# Variants of a minibinder against Elongin-B

The target is Elongin-B: MDVFLMIRRHKTTIFTDAKESTTVYELKRIVEGILKRPPEDQRLFKDDQILEDSKTLGDCGFTNQTARPQAPATIGLAFRINDDVFEQLRIDSFSTPPELPDVMKPQDSGSAASEQGVQ

The starting binder is: SAARLKERYLIRIVALYFLGRISERRFKRLLRRLGIHRFTPLERIRGARYPVVVDGDNANDHHNQ

Folding the sequences together gives this model.
């Protein structure tokens, strides 16, 4: 079963589709290919819990029902600073957009935008 | 807030891209209009796609990797 994820650190967001059977370690290998940090320098989080390398995403509670394309689950990412220390998990809010594209406004089902204001 | 709205739009743009509903060219255009200028839609690896977005101030900075 497919799961849809955002792997987030600071201002960076990696979007990926994986399997419930994908291991945390395999996910770290994907991050390595993108951000050039080896798995041993990575720490992945579901909420505030560190994810274990040998667990599958399904074992960690990511399912096809809770990690969907329109509502992907978030995995936090922190990098090792030195032999003993990882940075604190920090995920920045997105910056204010300069302009909102029209095509996104009419099709945004997450906001039941009613100009009558009855909602 | 505007930041939460941007996040919702970004998620929707990526979902449309993953579902094949918009082209890579349109995907890039929508991200730029949202104020995201550092991104790489990656080639599929074993059927997976890894769009990467860096939300920052330095649009089109010259930087060789």
């Amino acid at each position: 079963m497919d799961v849809f994820l955002m792997i987030r650190r600071h201002k960076t967001t990696i979007f990926t589709d994986a399997k419930e059977s994908t291991t945390v370690y395999e996910l770290k290998r994907i991050v390595e290919g993108i951000l050039k940090r080896p798995p041993e320098d990575q720490r992945l989080f579901k909420d505030d819990q560190i994810l274990e390398d040998s667990k599958t995403l399904g074992d960690c509670g990511f399912t096809n029902q809770t990690a969907r394309p329109q509502a992907p689950a978030t995995i936090g990412l922190a990098f090792r600073i030195n032999d003993d220390v990882f940075e604190q998990l920090r995920i920045d809010s997105f910056s204010t957009p300069p302009e909102l594209p029209d095509v996104m406004k009419p099709q945004d089902s997450g906001s039941a935008a009613s100009e009558q204001g009855v909602q | 807030s505007a930041a939460r709205l941007k996040e919702r739009y970004l998620i929707r743009i990526v979902a449309l891209y993953f579902l094949g509903r918009i082209s890579e060219r349109r995907f890039k255009r929508l991200l730029r209009r949202l104020g995201i200028h550092r991104f790489t839609p990656l080639e599929r690896i074993r059927g997976a796609r890894y769009p990467v977005v860096v939300d920052g101030d330095n649009a089109n900075d010259h930087h060789n990797q």

All structures and outcomes here are computed, with each effect taken from a comparison of predicted interfaces and none from an experiment.

1. What does p.Asp55Lys do to the binder, whose third strand uses Asp55 to touch target Phe94 and hydrogen-bond with target Lys11 and Ser95? The predicted effect is neutral, so the start remains the best design so far. Lys55 loses those bonds, but the binder shifts and forms backbone bonds to target Thr13 and Phe15, which may compensate.

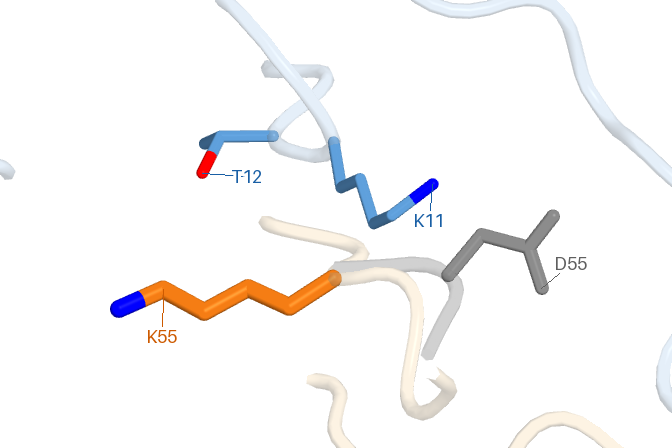
Binder change p.Asp55Lys near target Lys11 and Thr12, with the old binder overlaid on the new pose, the old side chain gray, the new orange and target residues blue. Here and below, any dashes link polar atoms that lie close in one sampled model; only those that persist from model to model count as bonds in the text.

2. What about p.Asp55Phe together with p.Tyr9Phe, which alters a first-helix residue resting on target Met104? The modelled interaction stays about level, and neither change is kept. Phe9 has no steady partner, while Phe55, in a shifted pose, meets target Phe15 and bonds to the Thr13 backbone, perhaps offsetting the lost contacts.

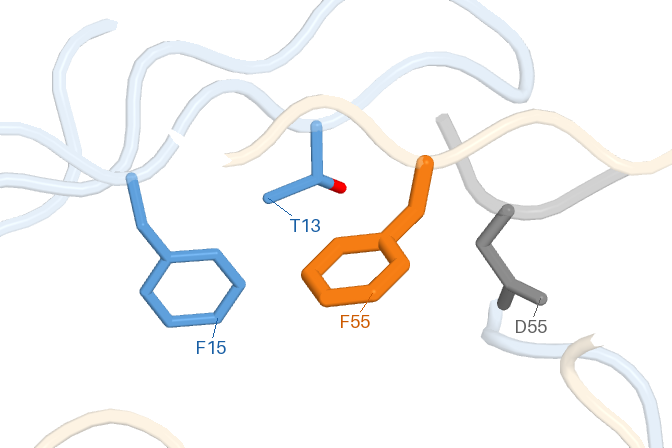
The p.Asp55Phe change beside target Thr13 and Phe15, with the old binder overlaid on the new pose.

3. How does the first helix take p.Ala2Leu and p.Leu10Lys, where Ala2 grazes target Thr96 and Pro97, and Leu10 lies against target Phe15 and Phe94? This mutant is computed to be highly unfavorable. It cannot be placed reliably on the target. A charge between two aromatic rings is a likely cause, though the changes are not tested separately.

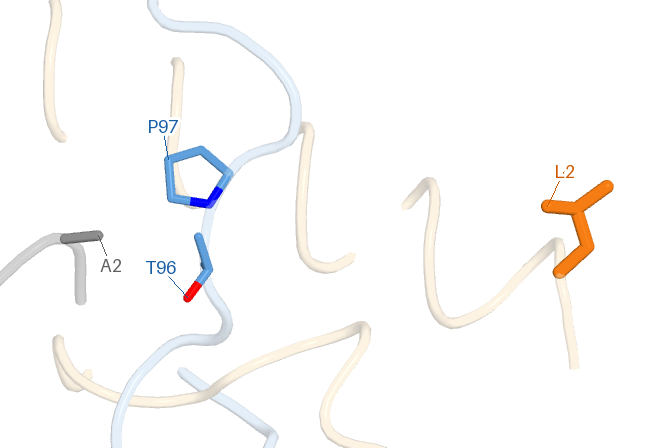
The p.Ala2Leu change, laid onto the earlier pose near target Thr96 and Pro97.

4. Binder Lys6 touches target Phe94 and Pro97 and hydrogen-bonds to Ser95, while binder Val54 brushes target Lys11 and Thr12, so what follows from p.Lys6Glu with p.Val54Ala? The modelled interaction gets much weaker, leaving no dependable pose. The shorter, oppositely charged glutamate may fail to replace lysine's contacts, but the trimmed valine could also matter.

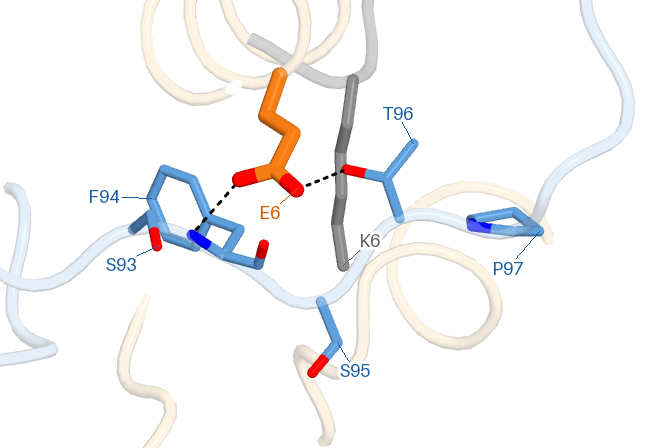
The p.Lys6Glu change beside target Ser93 through Pro97.

5. What happens with p.Phe18Pro and p.Leu34Phe, when Phe18 in the first helix sits against target Phe4 and Phe15, and Leu34 in the second skims target Pro97, Pro98, Leu100 and Met104? The predicted effect is strongly negative, and the pose becomes uncertain. Proline removes an aromatic ring and tends to disrupt helices, although crowding by the binder's new Phe34 is also plausible.

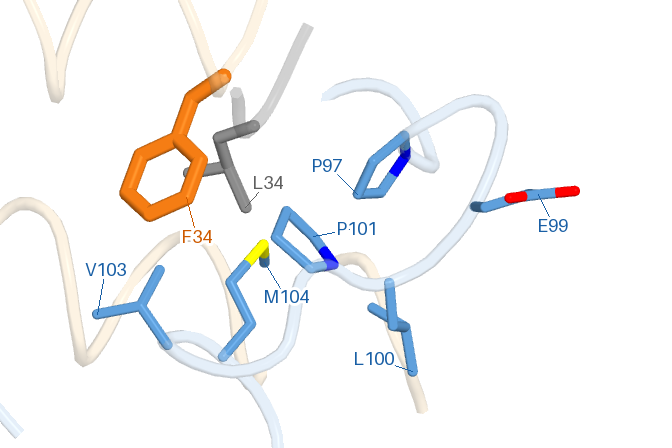
The p.Leu34Phe change near target Pro97, Leu100 and Met104.

6. Does p.Arg8His matter, at a first-helix position with no lasting target contact? The modelled interaction is essentially unchanged, and arginine stays. Histidine finds no partner either, which probably explains the indifference.

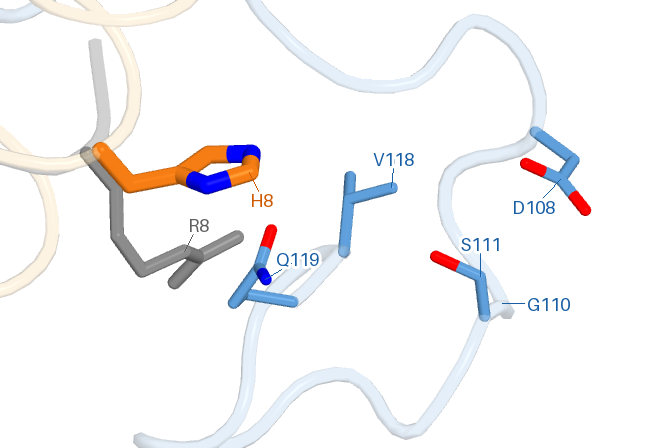
The p.Arg8His change with target Asp108, Ser111 and Gln119.

7. What comes of p.Val53Ala, in the binder's third strand, where the backbone pairs with target Thr13? The change is computed to be unfavorable, and no trustworthy pose emerges. Alanine can make the same backbone bonds, so the loss may reflect valine's greater bulk and stronger preference for strands.

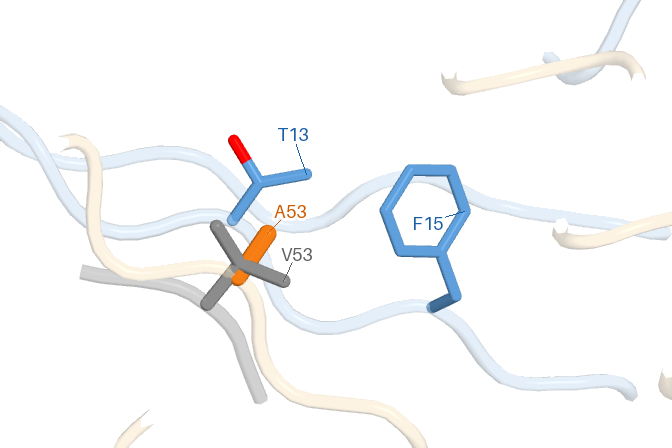
The p.Val53Ala change beside target Thr13 and Phe15.

8. How does p.Ile45Tyr fare, replacing a second-strand residue that has no consistent contact with the target? The predicted effect is positive, and this mutant becomes the best design so far. Tyr45 lies against Ile30 and Gly33 of the target's helix and hydrogen-bonds to its Arg29 backbone. The longer aromatic side chain seems to reach a surface that isoleucine misses.

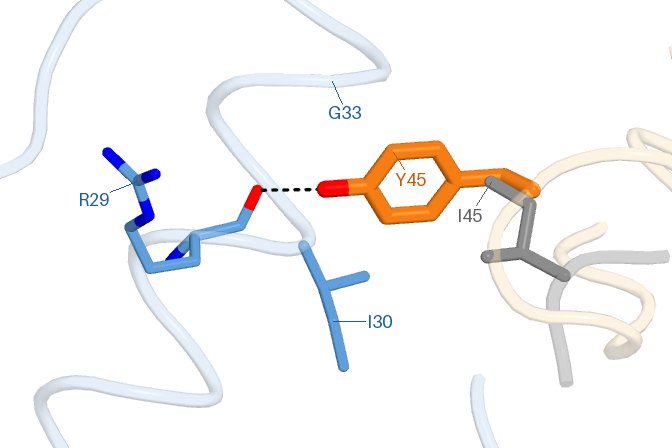
The p.Ile45Tyr change with target Arg29, Ile30 and Gly33.

9. What if p.Glu7Leu and p.Arg21Leu replace a helix residue touching target Phe94 and a loop residue just reaching target Ser109? The modelled interaction gets weaker, so both are dropped. Leu7 keeps target Phe94 and adds Met6, while Leu21 holds nothing steadily. These contacts do not explain the decline.

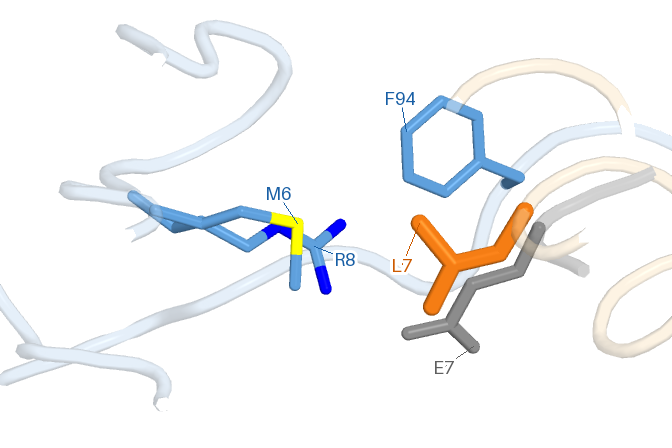
The p.Glu7Leu change among target Met6, Arg8 and Phe94.

10. What does p.Asp57Pro do at a binder loop position without a regular target partner? Its predicted effect is negative, and it is set aside. Pro57 also lacks a partner, but binder Arg33 leaves target Pro101 and binder Tyr45 loses its bond to target Arg29. Any link to those losses is unclear.

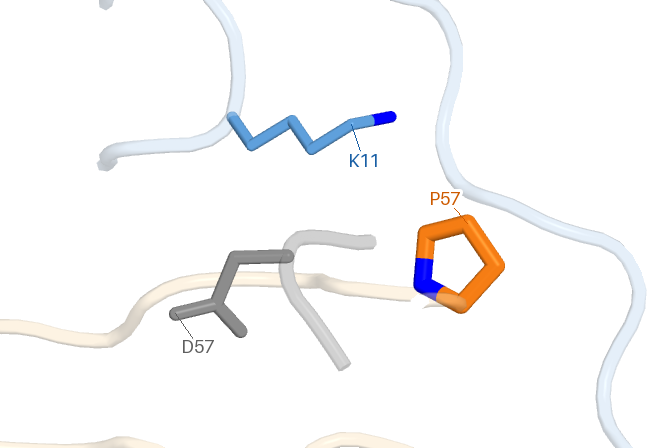
The p.Asp57Pro change near target Lys11, with the old binder overlaid on the new pose.

11. Val14 in the binder's first helix leans on target Phe15, so how does p.Val14Lys compare? It is computed to be very unfavorable, with no reliable placement of the binder. The likely reason is the cost of burying a charge against a nonpolar ring.

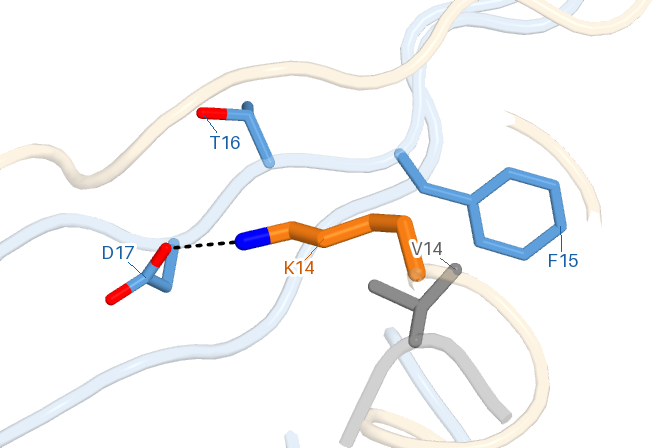
The p.Val14Lys change beside target Phe15, Thr16 and Asp17.

12. What results from p.Ile11Pro and p.Arg29Tyr, given that binder Ile11 nestles among target Met6, Gln70 and Pro72, while binder Arg29 has no stable contact? The modelled interaction gets far weaker, and the pose is unresolved. Proline in the middle of the first helix is the likelier cause, though this pair cannot establish that.

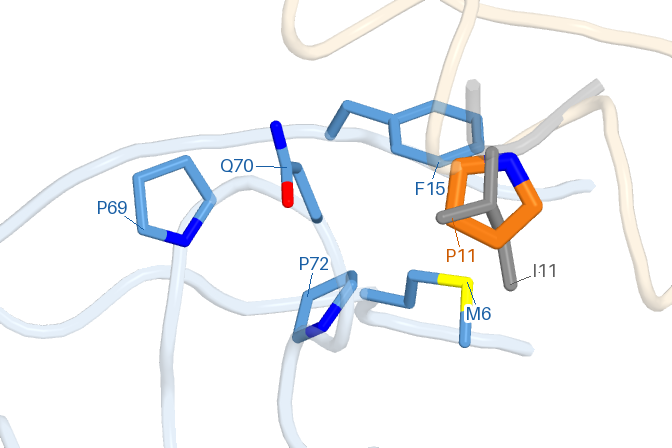
The p.Ile11Pro change among target Met6, Phe15, Gln70 and Pro72.

13. Binder Tyr9 now touches target Met104 and hydrogen-bonds to its backbone, so what does p.Tyr9Arg bring? The predicted effect is negligible, and the best design so far stands. Arg9 gives up those contacts as the pose shifts. New ones, from binder Phe18 to target Phe4 and from binder Val52 to target Ile34, may balance the loss.

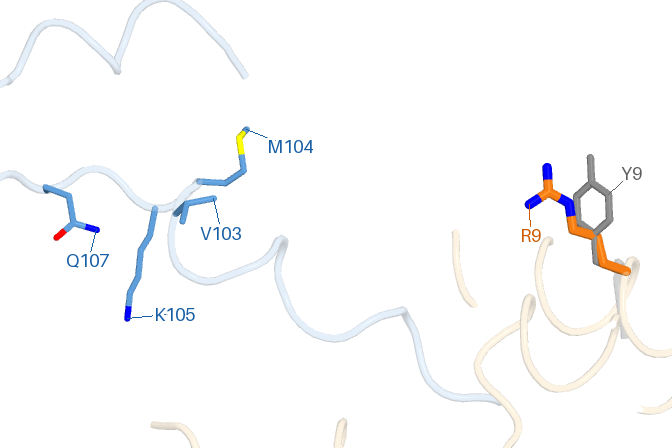
The p.Tyr9Arg change near target Val103, Met104 and Lys105.

14. How does the second helix respond to p.Leu34Val, where leucine only grazes target Pro97? The mutant is computed to be unfavorable and is not kept. Binder Val34 makes no persistent target contact. Losing so light a touch explains little, but valine's poorer fit in helices may contribute.

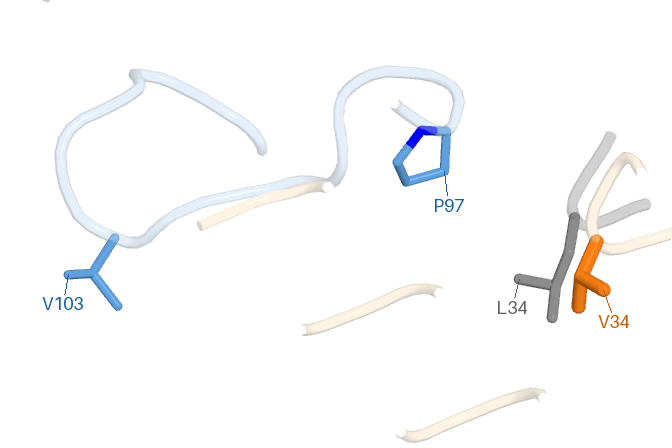
The p.Leu34Val change with target Pro97 and Val103.

15. What about p.Ile11Val, at the helix position facing target Met6, Gln70 and Pro72? The modelled interaction gets weaker, so isoleucine stays. Val11 retains target Gln70 and Pro72 but no longer reaches Met6, suggesting that side-chain length matters here. Contacts with target Pro101 and the target Arg29 backbone also disappear elsewhere.

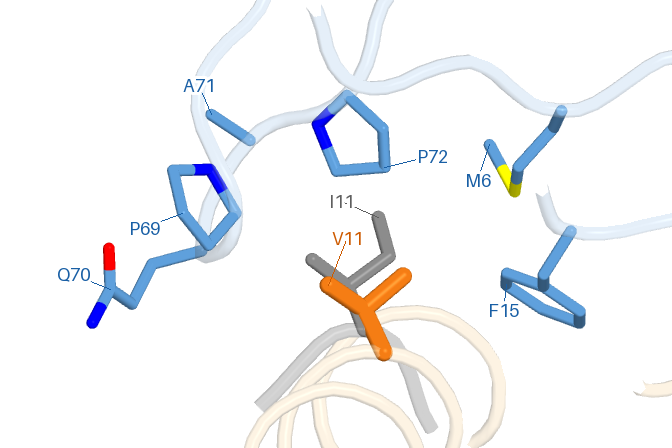
The p.Ile11Val change among target Met6, Gln70 and Pro72.

16. What do p.Glu43Arg and p.Pro51Val do, when second-strand Glu43 has no steady partner and third-strand Pro51 both touches target Phe15 and bonds to its backbone? The predicted effect is strongly positive, and both changes enter the best design so far. Arg43 remains unpartnered, and Val51 only brushes the target. The pose shifts, however, bringing binder Ala15, Phe18 and Arg46 against target Gln70, Phe4 and Ile30, respectively, while some other contacts lapse. Valine may suit the strand better than proline, but neither change can be credited alone.

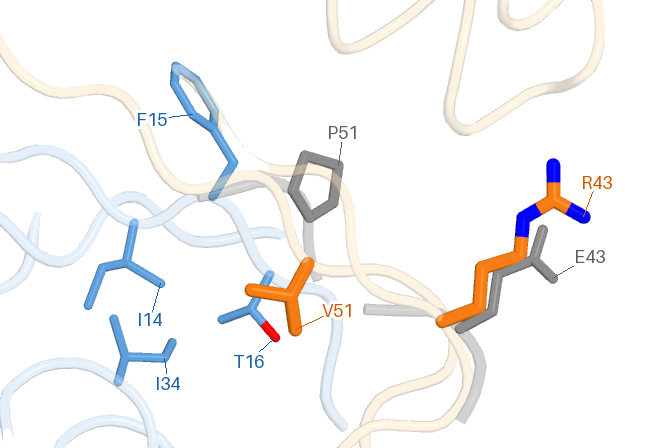
The p.Pro51Val and p.Glu43Arg changes with target Ile14, Phe15, Thr16 and Ile34, the old binder overlaid on the new pose.

17. How do p.Ile11Leu, p.Leu16Met and p.Arg46Asn combine? Beforehand, binder Ile11 meets target Met6, Phe15, Gln70 and Pro72, binder Leu16 has no firm contact, and the binder's loop residue Arg46 engages target Arg29 and Ile30 and forms a salt bridge with Glu32. The modelled interaction holds about steady, and none is kept. Leu11 loses only target Gln70, so leucine may be long enough for this site. Asn46 gives up arginine's attractions but also its like-charge encounter with target Arg29, possibly an even trade.

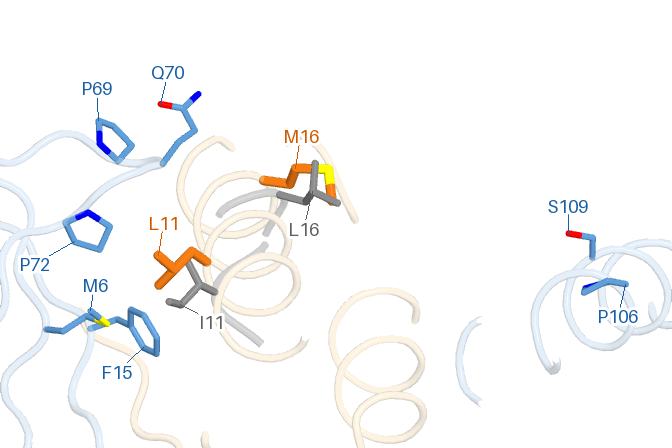
The p.Ile11Leu and p.Leu16Met changes with target Met6, Phe15, Pro72 and Pro106.

18. What happens when p.Tyr9Arg, p.Tyr45Phe and p.Asp57Pro come together? Binder Tyr9 now lacks a steady partner, Tyr45 touches target Ile30, Gly33 and Ile34 and bonds to the Gly33 backbone, and binder Asp57 skims target Lys11. The modelled interaction gets stronger, and all three are kept. Phe45 stays against target Ile30 and Gly33, binder Arg9 and Pro57 have no lasting contacts, and a shift brings binder Val52 onto target Ile14. Since p.Tyr9Arg alone is neutral and p.Asp57Pro alone unfavorable in an earlier design, the gain may come from Phe45 or from the altered context.

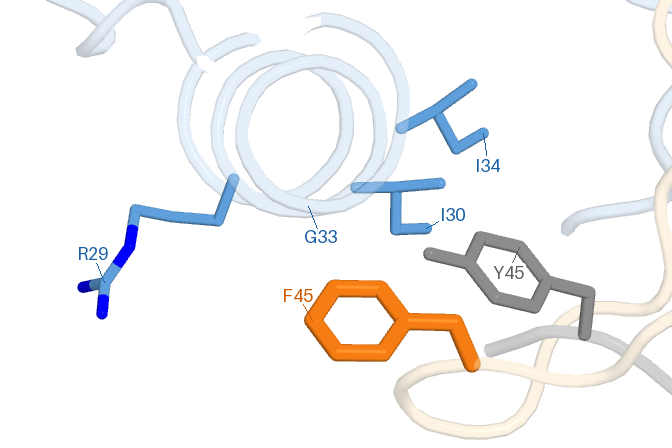
The p.Tyr45Phe change beside target Arg29, Ile30, Gly33 and Ile34.

The top-ranked variant is mutant 18, which carries p.Tyr9Arg, p.Glu43Arg, p.Ile45Phe, p.Pro51Val and p.Asp57Pro relative to the start. Its interface is confidently predicted, and its modelled interaction is far stronger than that of the starting binder.

Its sequence is: SAARLKERRLIRIVALYFLGRISERRFKRLLRRLGIHRFTPLRRFRGARYVVVVDGPNANDHHNQ

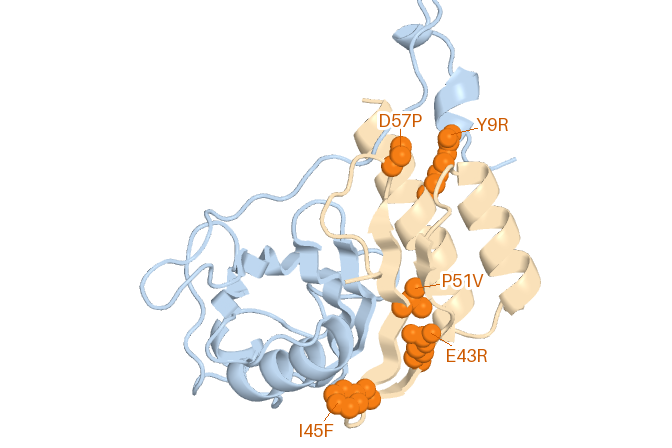
The whole final complex, with the target pale blue, the binder pale orange and side chains that differ from the start as orange spheres.

Against Elongin-B, the predictions favor a nonpolar helix face around target Phe15. Binder Leu10, Val14 and Phe18 cover that ring, with Leu10 also reaching target Phe94 and Phe18 reaching target Phe4. Binder position 11 appears to need a hydrophobic side chain long enough to meet target Met6, as isoleucine and leucine do. Binder Lys6 adds hydrogen bonds to target Ser95.

They also favor a binder strand, from Arg49 to Asp55, whose backbone pairs with target Asp17, Phe15, Thr13 and Lys11. Valine outperforms alanine at binder position 53 and is part of a favorable pair of changes at 51, while Arg49 forms a salt bridge with target Asp17. An aromatic ring at binder position 45 extends the interface to target Ile30 and Gly33, apparently without needing a hydroxyl.

The predictions argue against lysine on the nonpolar face, and against smaller side chains at binder positions 11, 34 and 53. Proline in the first helix and glutamate at position 6 also look risky, although each appears only alongside another change. Binder positions 8, 9 and 55 tolerate the replacements tried.